User: The target is a SycD family type III secretion chaperone from Gammaproteobacteria.

Target sequence: MKEHEFETLQEYLQQGGSIKMLGDIDQHDLDLLSRYGSQLMNYGDYEGAKRIFYLLMRVDQWNSDYFFALGTCCQQLKQHEEAIFCFSRAGIINIEDPRSPYYAGKSYLEVGNIHYAAKSFQAAIRVCNCHSDNNWDEIAQLAKQALAPLLKEVQDV

Starting binder: MKKKSFKKYLKLVDEVLKEYKKKEKDFFEYYIDIWAGISEDLSDKEALKIAKKHSKSFIKELKKLFKKLEIEAEEILK

Co-folded model of the target and the binder:
Amino acid sequence: MKEHEFETLQEYLQQGGSIKMLGDIDQHDLDLLSRYGSQLMNYGDYEGAKRIFYLLMRVDQWNSDYFFALGTCCQQLKQHEEAIFCFSRAGIINIEDPRSPYYAGKSYLEVGNIHYAAKSFQAAIRVCNCHSDNNWDEIAQLAKQALAPLLKEVQDV
Amino acid sequence: MKKKSFKKYLKLVDEVLKEYKKKEKDFFEYYIDIWAGISEDLSDKEALKIAKKHSKSFIKELKKLFKKLEIEAEEILK
């Protein structure tokens, strides 16, 4: 990937163009962009990473990893409504991944929607409980810890 | 690509993205409402099965919309 090729692609996609309709951009190019976006996240350049994953998301609407990465960037930038949207899309596409409702719940807290935050953490826990291995134990624990004070606030028990 | 065809393509994409953003907002509320509307009496596995059925149905409808857009765009770009 060369920088001038990246800038040309970025301008095209910002104008609403589709990679599929161009015929010049293939999966290898998408993989290069994804790696660059991840590199920017590693450097803490969440604005740059957001632009990359936003373009990728507009091109490949069915890749839950792009939506999840974009959501993470938005959340780090305190853009919580946009983050919730991205995590919700990722969760619908991959309903068995409990990270999406968990991170959506965190952004619901930041915008003051305690009711949906509690529901999101409960959904994350339910999804975690469906897995027989311990891959999601950390998410389950985090979701339970986040949910407990919200139940006291909502239910007064 | 011819400038005239590209301009028509951008307009078509804008129209579908407008409808898609509307459905994307419904995705957001629909996702949480699926889980909130599932009985607490059901096991987590039964609840996930119901959630999968609803999400799969909605994704199928959204894929139809996207496929229609791509077909229409291909005809314009010929």

Advisor: All structures and outcomes here are computed rather than measured, with each effect drawn from a comparison of modelled interfaces.

User: The first candidate changes the binder's Phe66 to Tyr. This helix 2 residue rests against the target's Gln61 and Trp62. What happens?

Advisor: The mutation is predicted to strengthen binding, so this becomes the baseline, the best design so far. Tyr66 keeps only the Gln61 contact, but the binder shifts and its Leu17 reaches the target's Met57. The benefit may come from that repositioning.

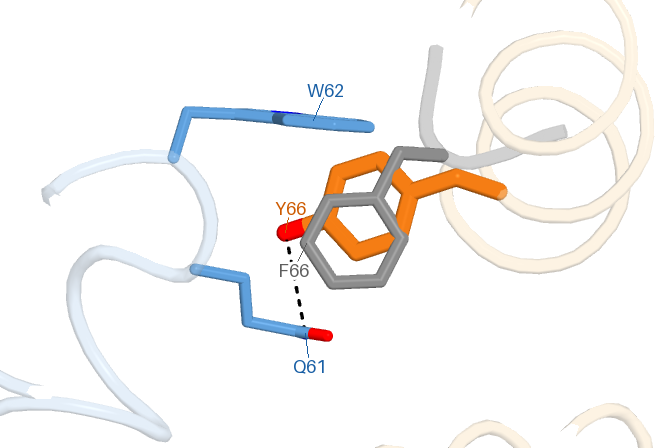
Phe66 to Tyr beside Gln61 and Trp62, with the old side chain gray, the new one orange and target residues blue. Throughout, dashed lines are the polar contacts of just the one model drawn; some don't hold up in repeat predictions, and the text doesn't count them.

User: Next come Phe28 to Tyr, Tyr31 to Phe and Ile32 to Val in helix 1, plus Leu48 to Ala in helix 2. On the target, Phe28 touches Ser88 and Ala104; Tyr31 touches Ile95; Ile32 touches Tyr116, Lys119, Ser120 and Ala123; and Leu48 touches Cys130.

Advisor: This candidate is predicted to bind more weakly and is dropped. The binder shifts, and although Phe31 finds new partners, Tyr28 leaves the target's Ala104, Val32 leaves Ala123, and helix 1 loses Leu55 and Met57. No single mutation can be blamed.

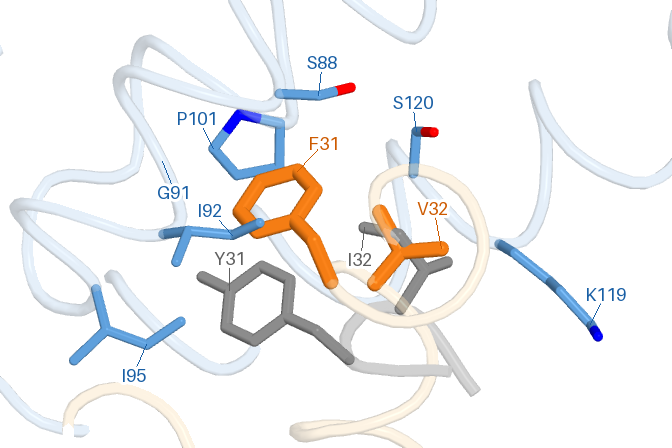
Tyr31 to Phe and Ile32 to Val, with target Ser88, Ile92, Ile95, Pro101 and Lys119.

User: What about Lys25 to Leu in helix 1, where the lysine only grazes the target's Tyr108?

Advisor: It is predicted to stabilize the complex and joins the baseline. Leu25 settles against the target's Ile84 and Phe85, a hydrophobic patch that probably suits a branched hydrocarbon better than a charged side chain.

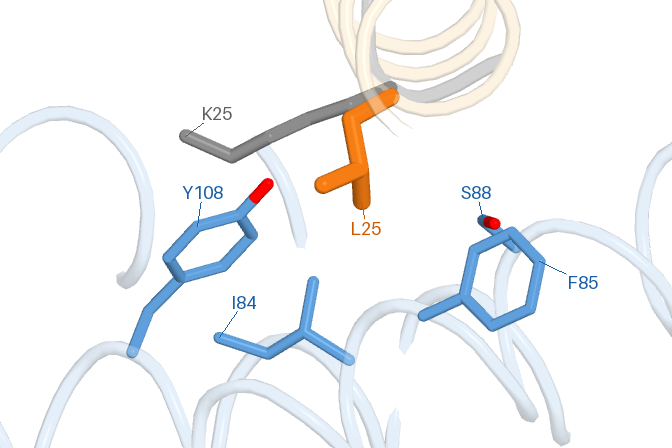
Lys25 to Leu, with target Ile84, Phe85, Ser88 and Tyr108.

User: And Phe28 to His alone? The phenyl ring lies against the target's Ser88 and Ala104.

Advisor: Binding is predicted to weaken sharply, so Phe28 stays. His28 hydrogen-bonds to the target's Ser88 and Tyr108 but leaves Ala104, and the binder shifts, losing contacts with Leu55 and Arg58. Polar bonds seem a poor substitute for a nonpolar ring here.

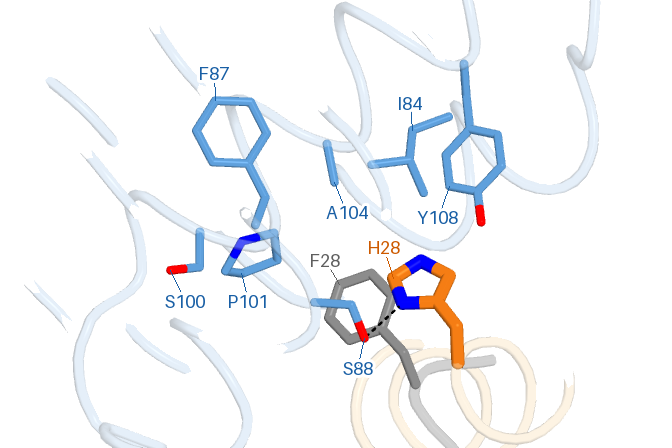
Phe28 to His, with target Ile84, Ser88, Ala104 and Tyr108.

User: Leu17, in helix 1, contacts the target's Met57. How does Leu17 to Asn fare?

Advisor: It is predicted to destabilize the complex greatly and is discarded. Asn17 has no lasting partner, and the binder's Leu10 loses the target's Leu55. A small polar amide probably cannot replace leucine's hydrophobic fit against methionine.

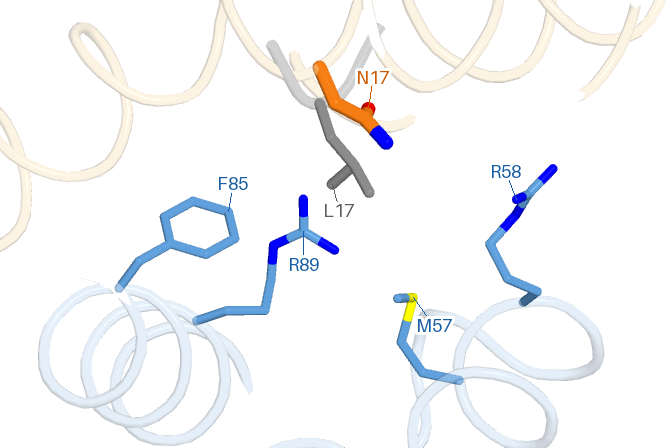
Leu17 to Asn, with target Met57, Arg58, Phe85 and Arg89.

User: What does Ala51 to Arg do? This helix 2 alanine just brushes the target's Ile95.

Advisor: The candidate is predicted to bind far more weakly, so the alanine remains. Arg51 also just brushes Ile95, and the binder's Ser43 loses a backbone hydrogen bond to the target's Arg126. These contacts do little to explain so large a drop.

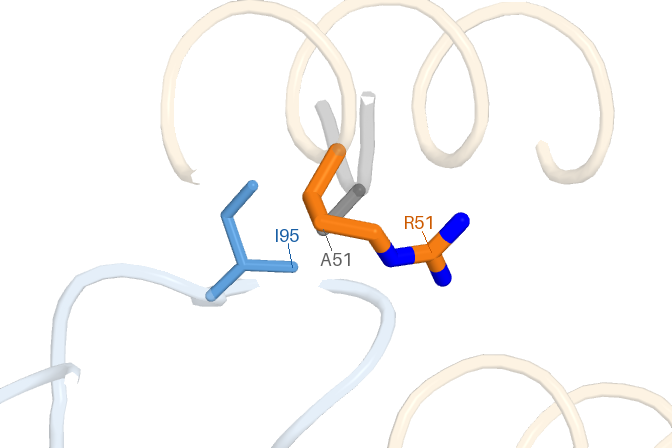
Ala51 to Arg, with target Ile95.

User: Asp44, in helix 2, forms a salt bridge with the target's Arg126 and a hydrogen bond with Asn129. What about Asp44 to Ala?

Advisor: That is predicted to diminish binding and is not kept. Ala44 only skims the target's Arg126 and Cys130, and losing the polar interactions is the likely cost.

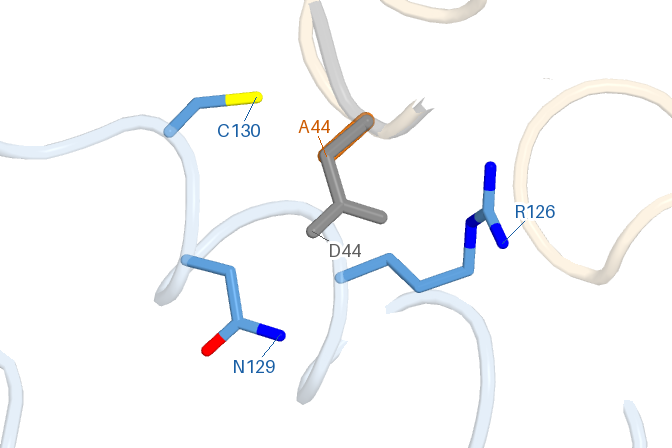
Asp44 to Ala, with target Arg126, Asn129 and Cys130.

User: And Asp44 to Leu, replacing the same links with a larger side chain?

Advisor: This too is predicted to weaken binding, and Asp44 stays. Leu44 lies against the target's Asn129 and Cys130 but offers Arg126 nothing, suggesting that bulk cannot replace a polar partner.

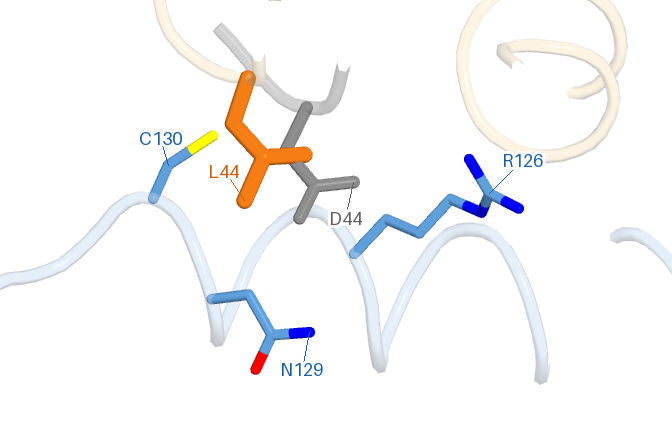
Asp44 to Leu, with target Arg126, Asn129 and Cys130.

User: Now take Tyr9 to Leu in helix 1, with Ala51 to Ser, Lys52 to Asn and Tyr66 to Phe. On the target, Tyr9 hydrogen-bonds to Gln61 and the Arg58 backbone, Ala51 brushes Ile95, Lys52 pairs with Glu96, and Tyr66 hydrogen-bonds to Arg89.

Advisor: Together they are predicted to destabilize the complex, and none is kept. Leu9 moves to the target's Ile19, Ser51 and Asn52 reach only Ile95, and Phe66 rests on Gln61 and Trp62. The lost hydrogen bonds and salt bridge may contribute, though their shares are unclear.

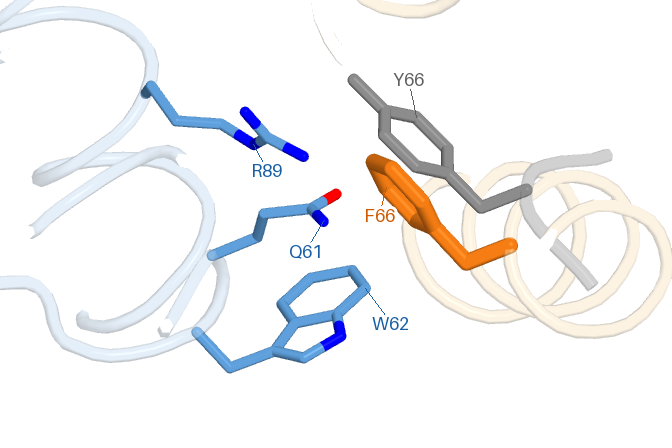
Tyr66 to Phe, with target Gln61, Trp62 and Arg89.

User: How about Glu24 to Gln in helix 1? The glutamate touches the target's Phe85 and forms a salt bridge with Arg89.

Advisor: Predicted binding is essentially unchanged, so the baseline stands. Gln24 hydrogen-bonds to the target's Ser88, Arg89 and the Phe85 backbone. An amide both donates and accepts hydrogen bonds, which may offset the missing charge.

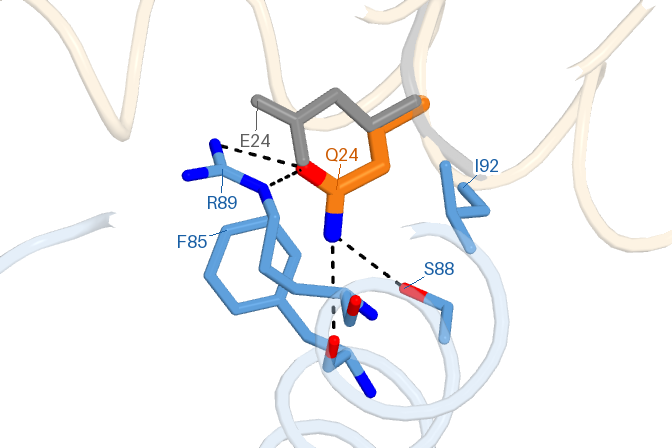
Glu24 to Gln, with target Phe85, Ser88, Arg89 and Ile92.

User: Another candidate combines Lys21 to Gln, Leu25 to Gln and Phe27 to Val in helix 1 with Leu62 to Phe in helix 2. The old residues touch the target's Phe85, the Ile84 and Phe85 patch, Ile92 and Trp62, respectively.

Advisor: It is predicted to bind much more weakly and is set aside. Gln21, Val27 and Phe62 keep their partners, while Gln25 loses its hold. That fits a hydrophobic preference at position 25, although this mutation is not isolated.

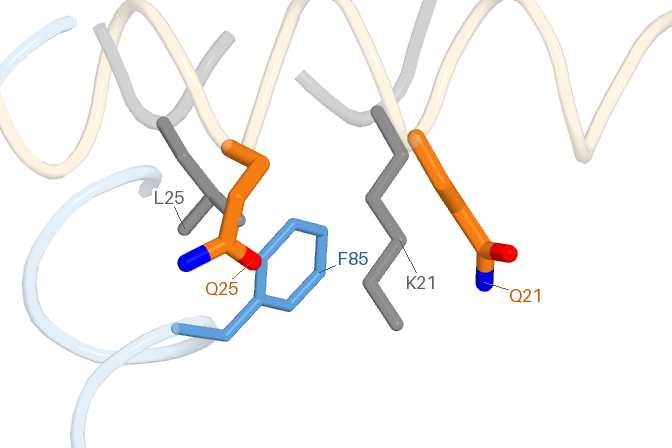
Leu25 to Gln and Lys21 to Gln near target Phe85, with the old binder laid onto the new pose.

User: What if Glu24 to Gln comes with Glu29 to Lys, Trp35 to Met and Ala73 to Val? In helix 1, Glu24 pairs with the target's Arg89, Glu29 touches Tyr116, and Trp35 covers Ala123, Arg126, Val127 and Cys130. Ala73, in helix 2, has no stable contact.

Advisor: The set is predicted to boost binding and becomes the baseline. Gln24 forms its hydrogen bonds again, Lys29 stays on the target's Tyr116, and Val73 has no steady partner. Met35 keeps tryptophan's contacts except Cys130, which the binder's Lys45 picks up. Gln24 alone is neutral, so the gain probably involves the others.

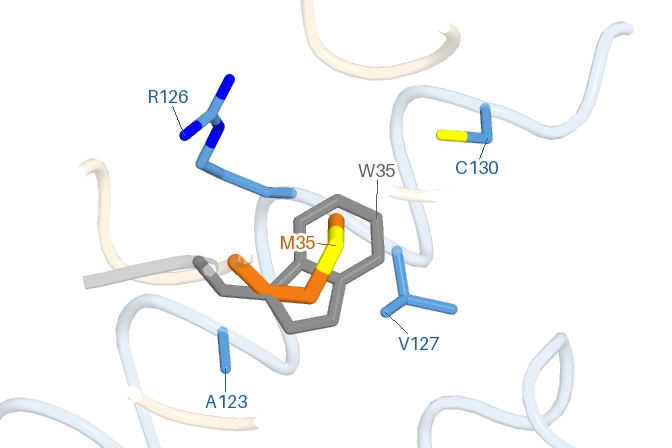
Trp35 to Met, with target Ala123, Arg126, Val127 and Cys130.

User: Consider Phe6 to Tyr, Gln24 to Phe, Lys29 to Arg and Ala51 to Phe. On the target, helix 1's Phe6 contacts Leu55 and Val59, Gln24 bonds to Phe85, Ser88 and Arg89, Lys29 touches Tyr116, and Ala51 brushes Ile95.

Advisor: Binding is predicted to diminish steeply, so all four are dropped. The binder shifts, and Tyr6 leaves its hydrophobic partners. Arg29 keeps the target's Tyr116, while Phe24 and Phe51 both reach Ile92. The added packing apparently cannot offset the losses, including Gln24's hydrogen bonds.

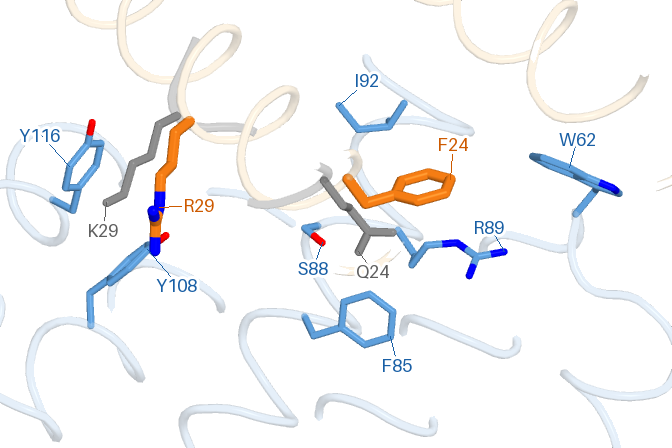
Gln24 to Phe and Lys29 to Arg, with target Phe85, Arg89, Ile92 and Tyr116.

User: What of Phe28 to Pro, Asp44 to Gln, Leu48 to Tyr and Leu62 to Tyr? On the target, Phe28 meets Ser88 and Ala104, Asp44 meets Arg126 and Asn129, Leu48 meets Ile95 and Cys130, and Leu62 meets Trp62.

Advisor: This candidate is predicted to destabilize the complex severely and is discarded. It cannot be placed reliably on the target, so its contacts are unknown. Proline may disrupt helix 1, but the other mutations could also contribute.

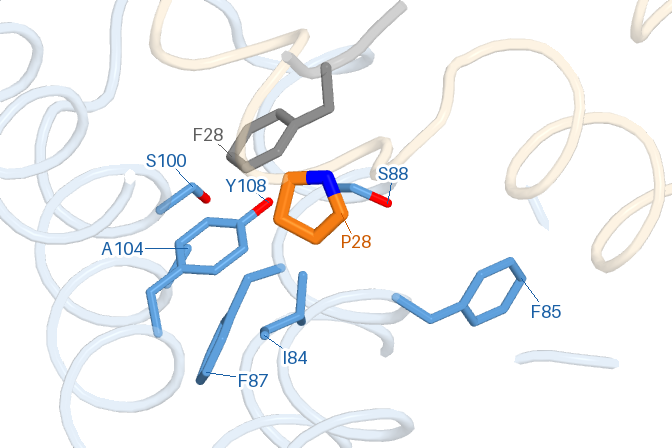
Phe28 to Pro near target Ser88, Ala104 and Tyr108, with the variant laid onto the earlier design's pose.

User: Next are Asp14 to Tyr and Phe28 to Gln in helix 1, with Ile59 to Ala and Leu62 to Phe in helix 2. On the target, Asp14 bonds to Tyr54 and Arg58, Phe28 touches Ser88 and Ala104, Ile59 touches Trp62 and Ile92, and Leu62 touches Trp62.

Advisor: These are predicted to weaken binding greatly, and the baseline holds. The binder shifts and Phe62 adds the target's Arg89, but Tyr14 has no steady partner and Ala59 loses Ile92. Gln28 trades Ala104 for a hydrogen bond to Tyr108, much as histidine does. Several losses probably add up.

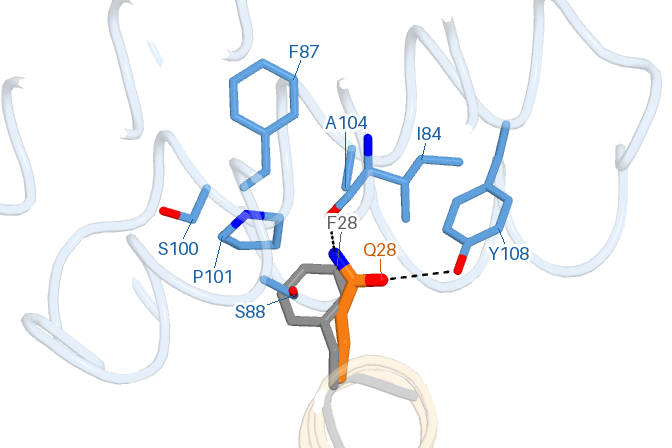
Phe28 to Gln, with target Ser88, Ala104 and Tyr108.

User: Tyr9 hydrogen-bonds to the target's Gln61. What does Tyr9 to Phe do?

Advisor: The candidate is predicted to bind about as tightly, leaving the baseline in place. Phe9 rests on the target's Ile19 instead, so the hydroxyl seems dispensable.

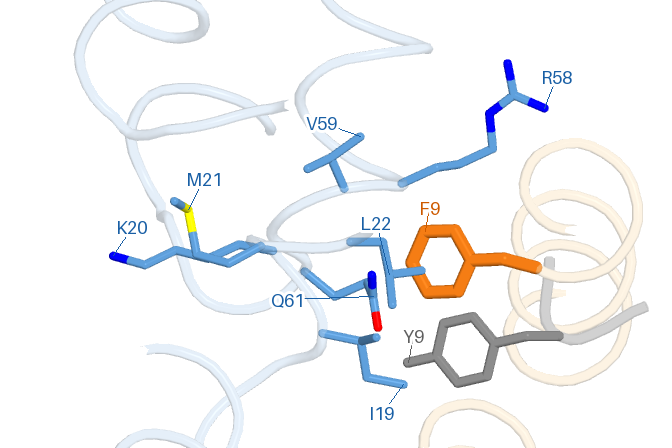
Tyr9 to Phe, with target Ile19, Met21, Arg58 and Gln61.

User: And Tyr9 to Phe together with Lys2 to Ser, Phe27 to Val and Ile38 to Asp? Tyr9 bonds to the target's Gln61 and Phe27 touches Ile92, while Lys2 and Ile38 sit in loops without lasting contacts.

Advisor: This combination is predicted to bind more tightly and becomes the baseline. Ser2 stays free, Val27 keeps the target's Ile92, and Phe9 and Asp38 only graze Arg58 and Lys119. The binder shifts, bringing its Phe28, Tyr31 and Ile32 against the target's Ile92, Val127 and Pro101, respectively. That packing may explain the gain, though no single mutation can be credited.

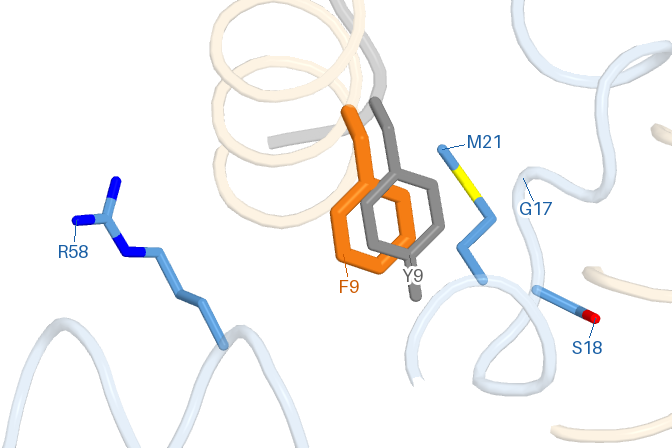
Tyr9 to Phe near target Met21 and Arg58, with the old binder laid onto the new pose.

User: Asp44 now keeps its salt bridge to the target's Arg126 but no longer reaches Asn129. What about Asp44 to Asn?

Advisor: Predicted binding hardly changes, so Asp44 stays. Asn44 hydrogen-bonds to the target's Arg126 and touches Cys130. Alongside the alanine and leucine results, this suggests that a polar partner for Arg126 matters more than the charge.

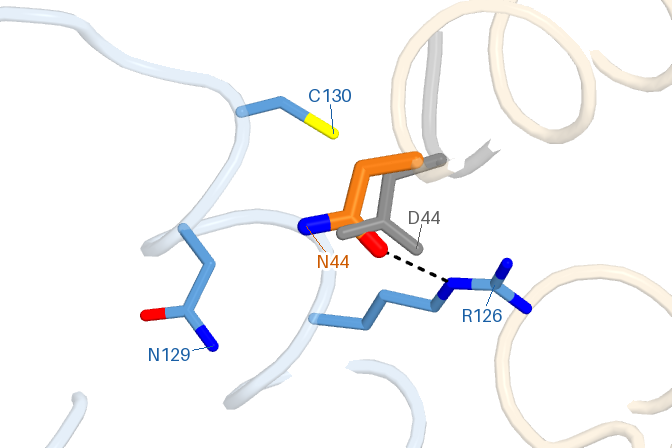
Asp44 to Asn, with target Arg126, Asn129 and Cys130.

User: Which design is best overall, and what does this target want?

Advisor: The best is the current baseline, predicted to bind far more tightly than the start. It carries Lys2 to Ser, Tyr9 to Phe, Glu24 to Gln, Lys25 to Leu, Phe27 to Val, Glu29 to Lys, Trp35 to Met, Ile38 to Asp, Phe66 to Tyr and Ala73 to Val.

Final binder: MSKKSFKKFLKLVDEVLKEYKKKQLDVFKYYIDIMAGDSEDLSDKEALKIAKKHSKSFIKELKKLYKKLEIEVEEILK

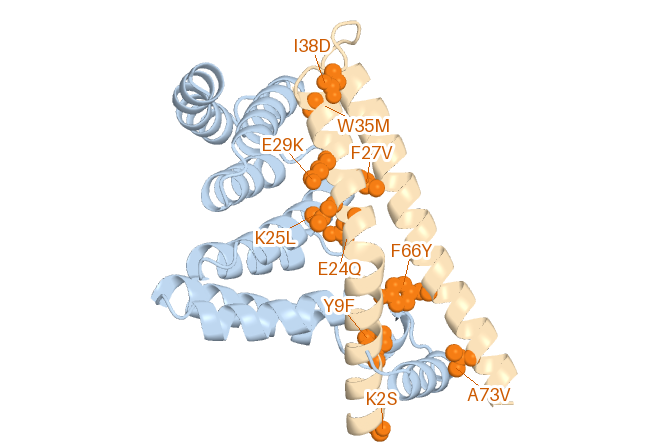
The final complex, with the target pale blue, the binder pale orange and side chains that differ from the start as orange spheres.

The predictions favor hydrophobic side chains along helix 1: Leu17 against the target's Met57, Leu25 against Ile84, and Phe28 among Ser88, Ile92 and Ala104. The binder's Phe6, Tyr31, Ile32 and Met35 extend this surface, though none is tested alone. In helix 2, they favor tyrosine at position 66, beside the target's Gln61 and Trp62.

They also favor polar partners for the target's arginines: glutamate or glutamine at binder position 24 for Arg89, and aspartate or asparagine at 44 for Arg126. Asp14 pairs similarly with the target's Arg58, on less direct evidence.

They disfavor polar replacements at binder positions 17, 25 and 28, nonpolar ones at 44, and arginine in place of the small Ala51.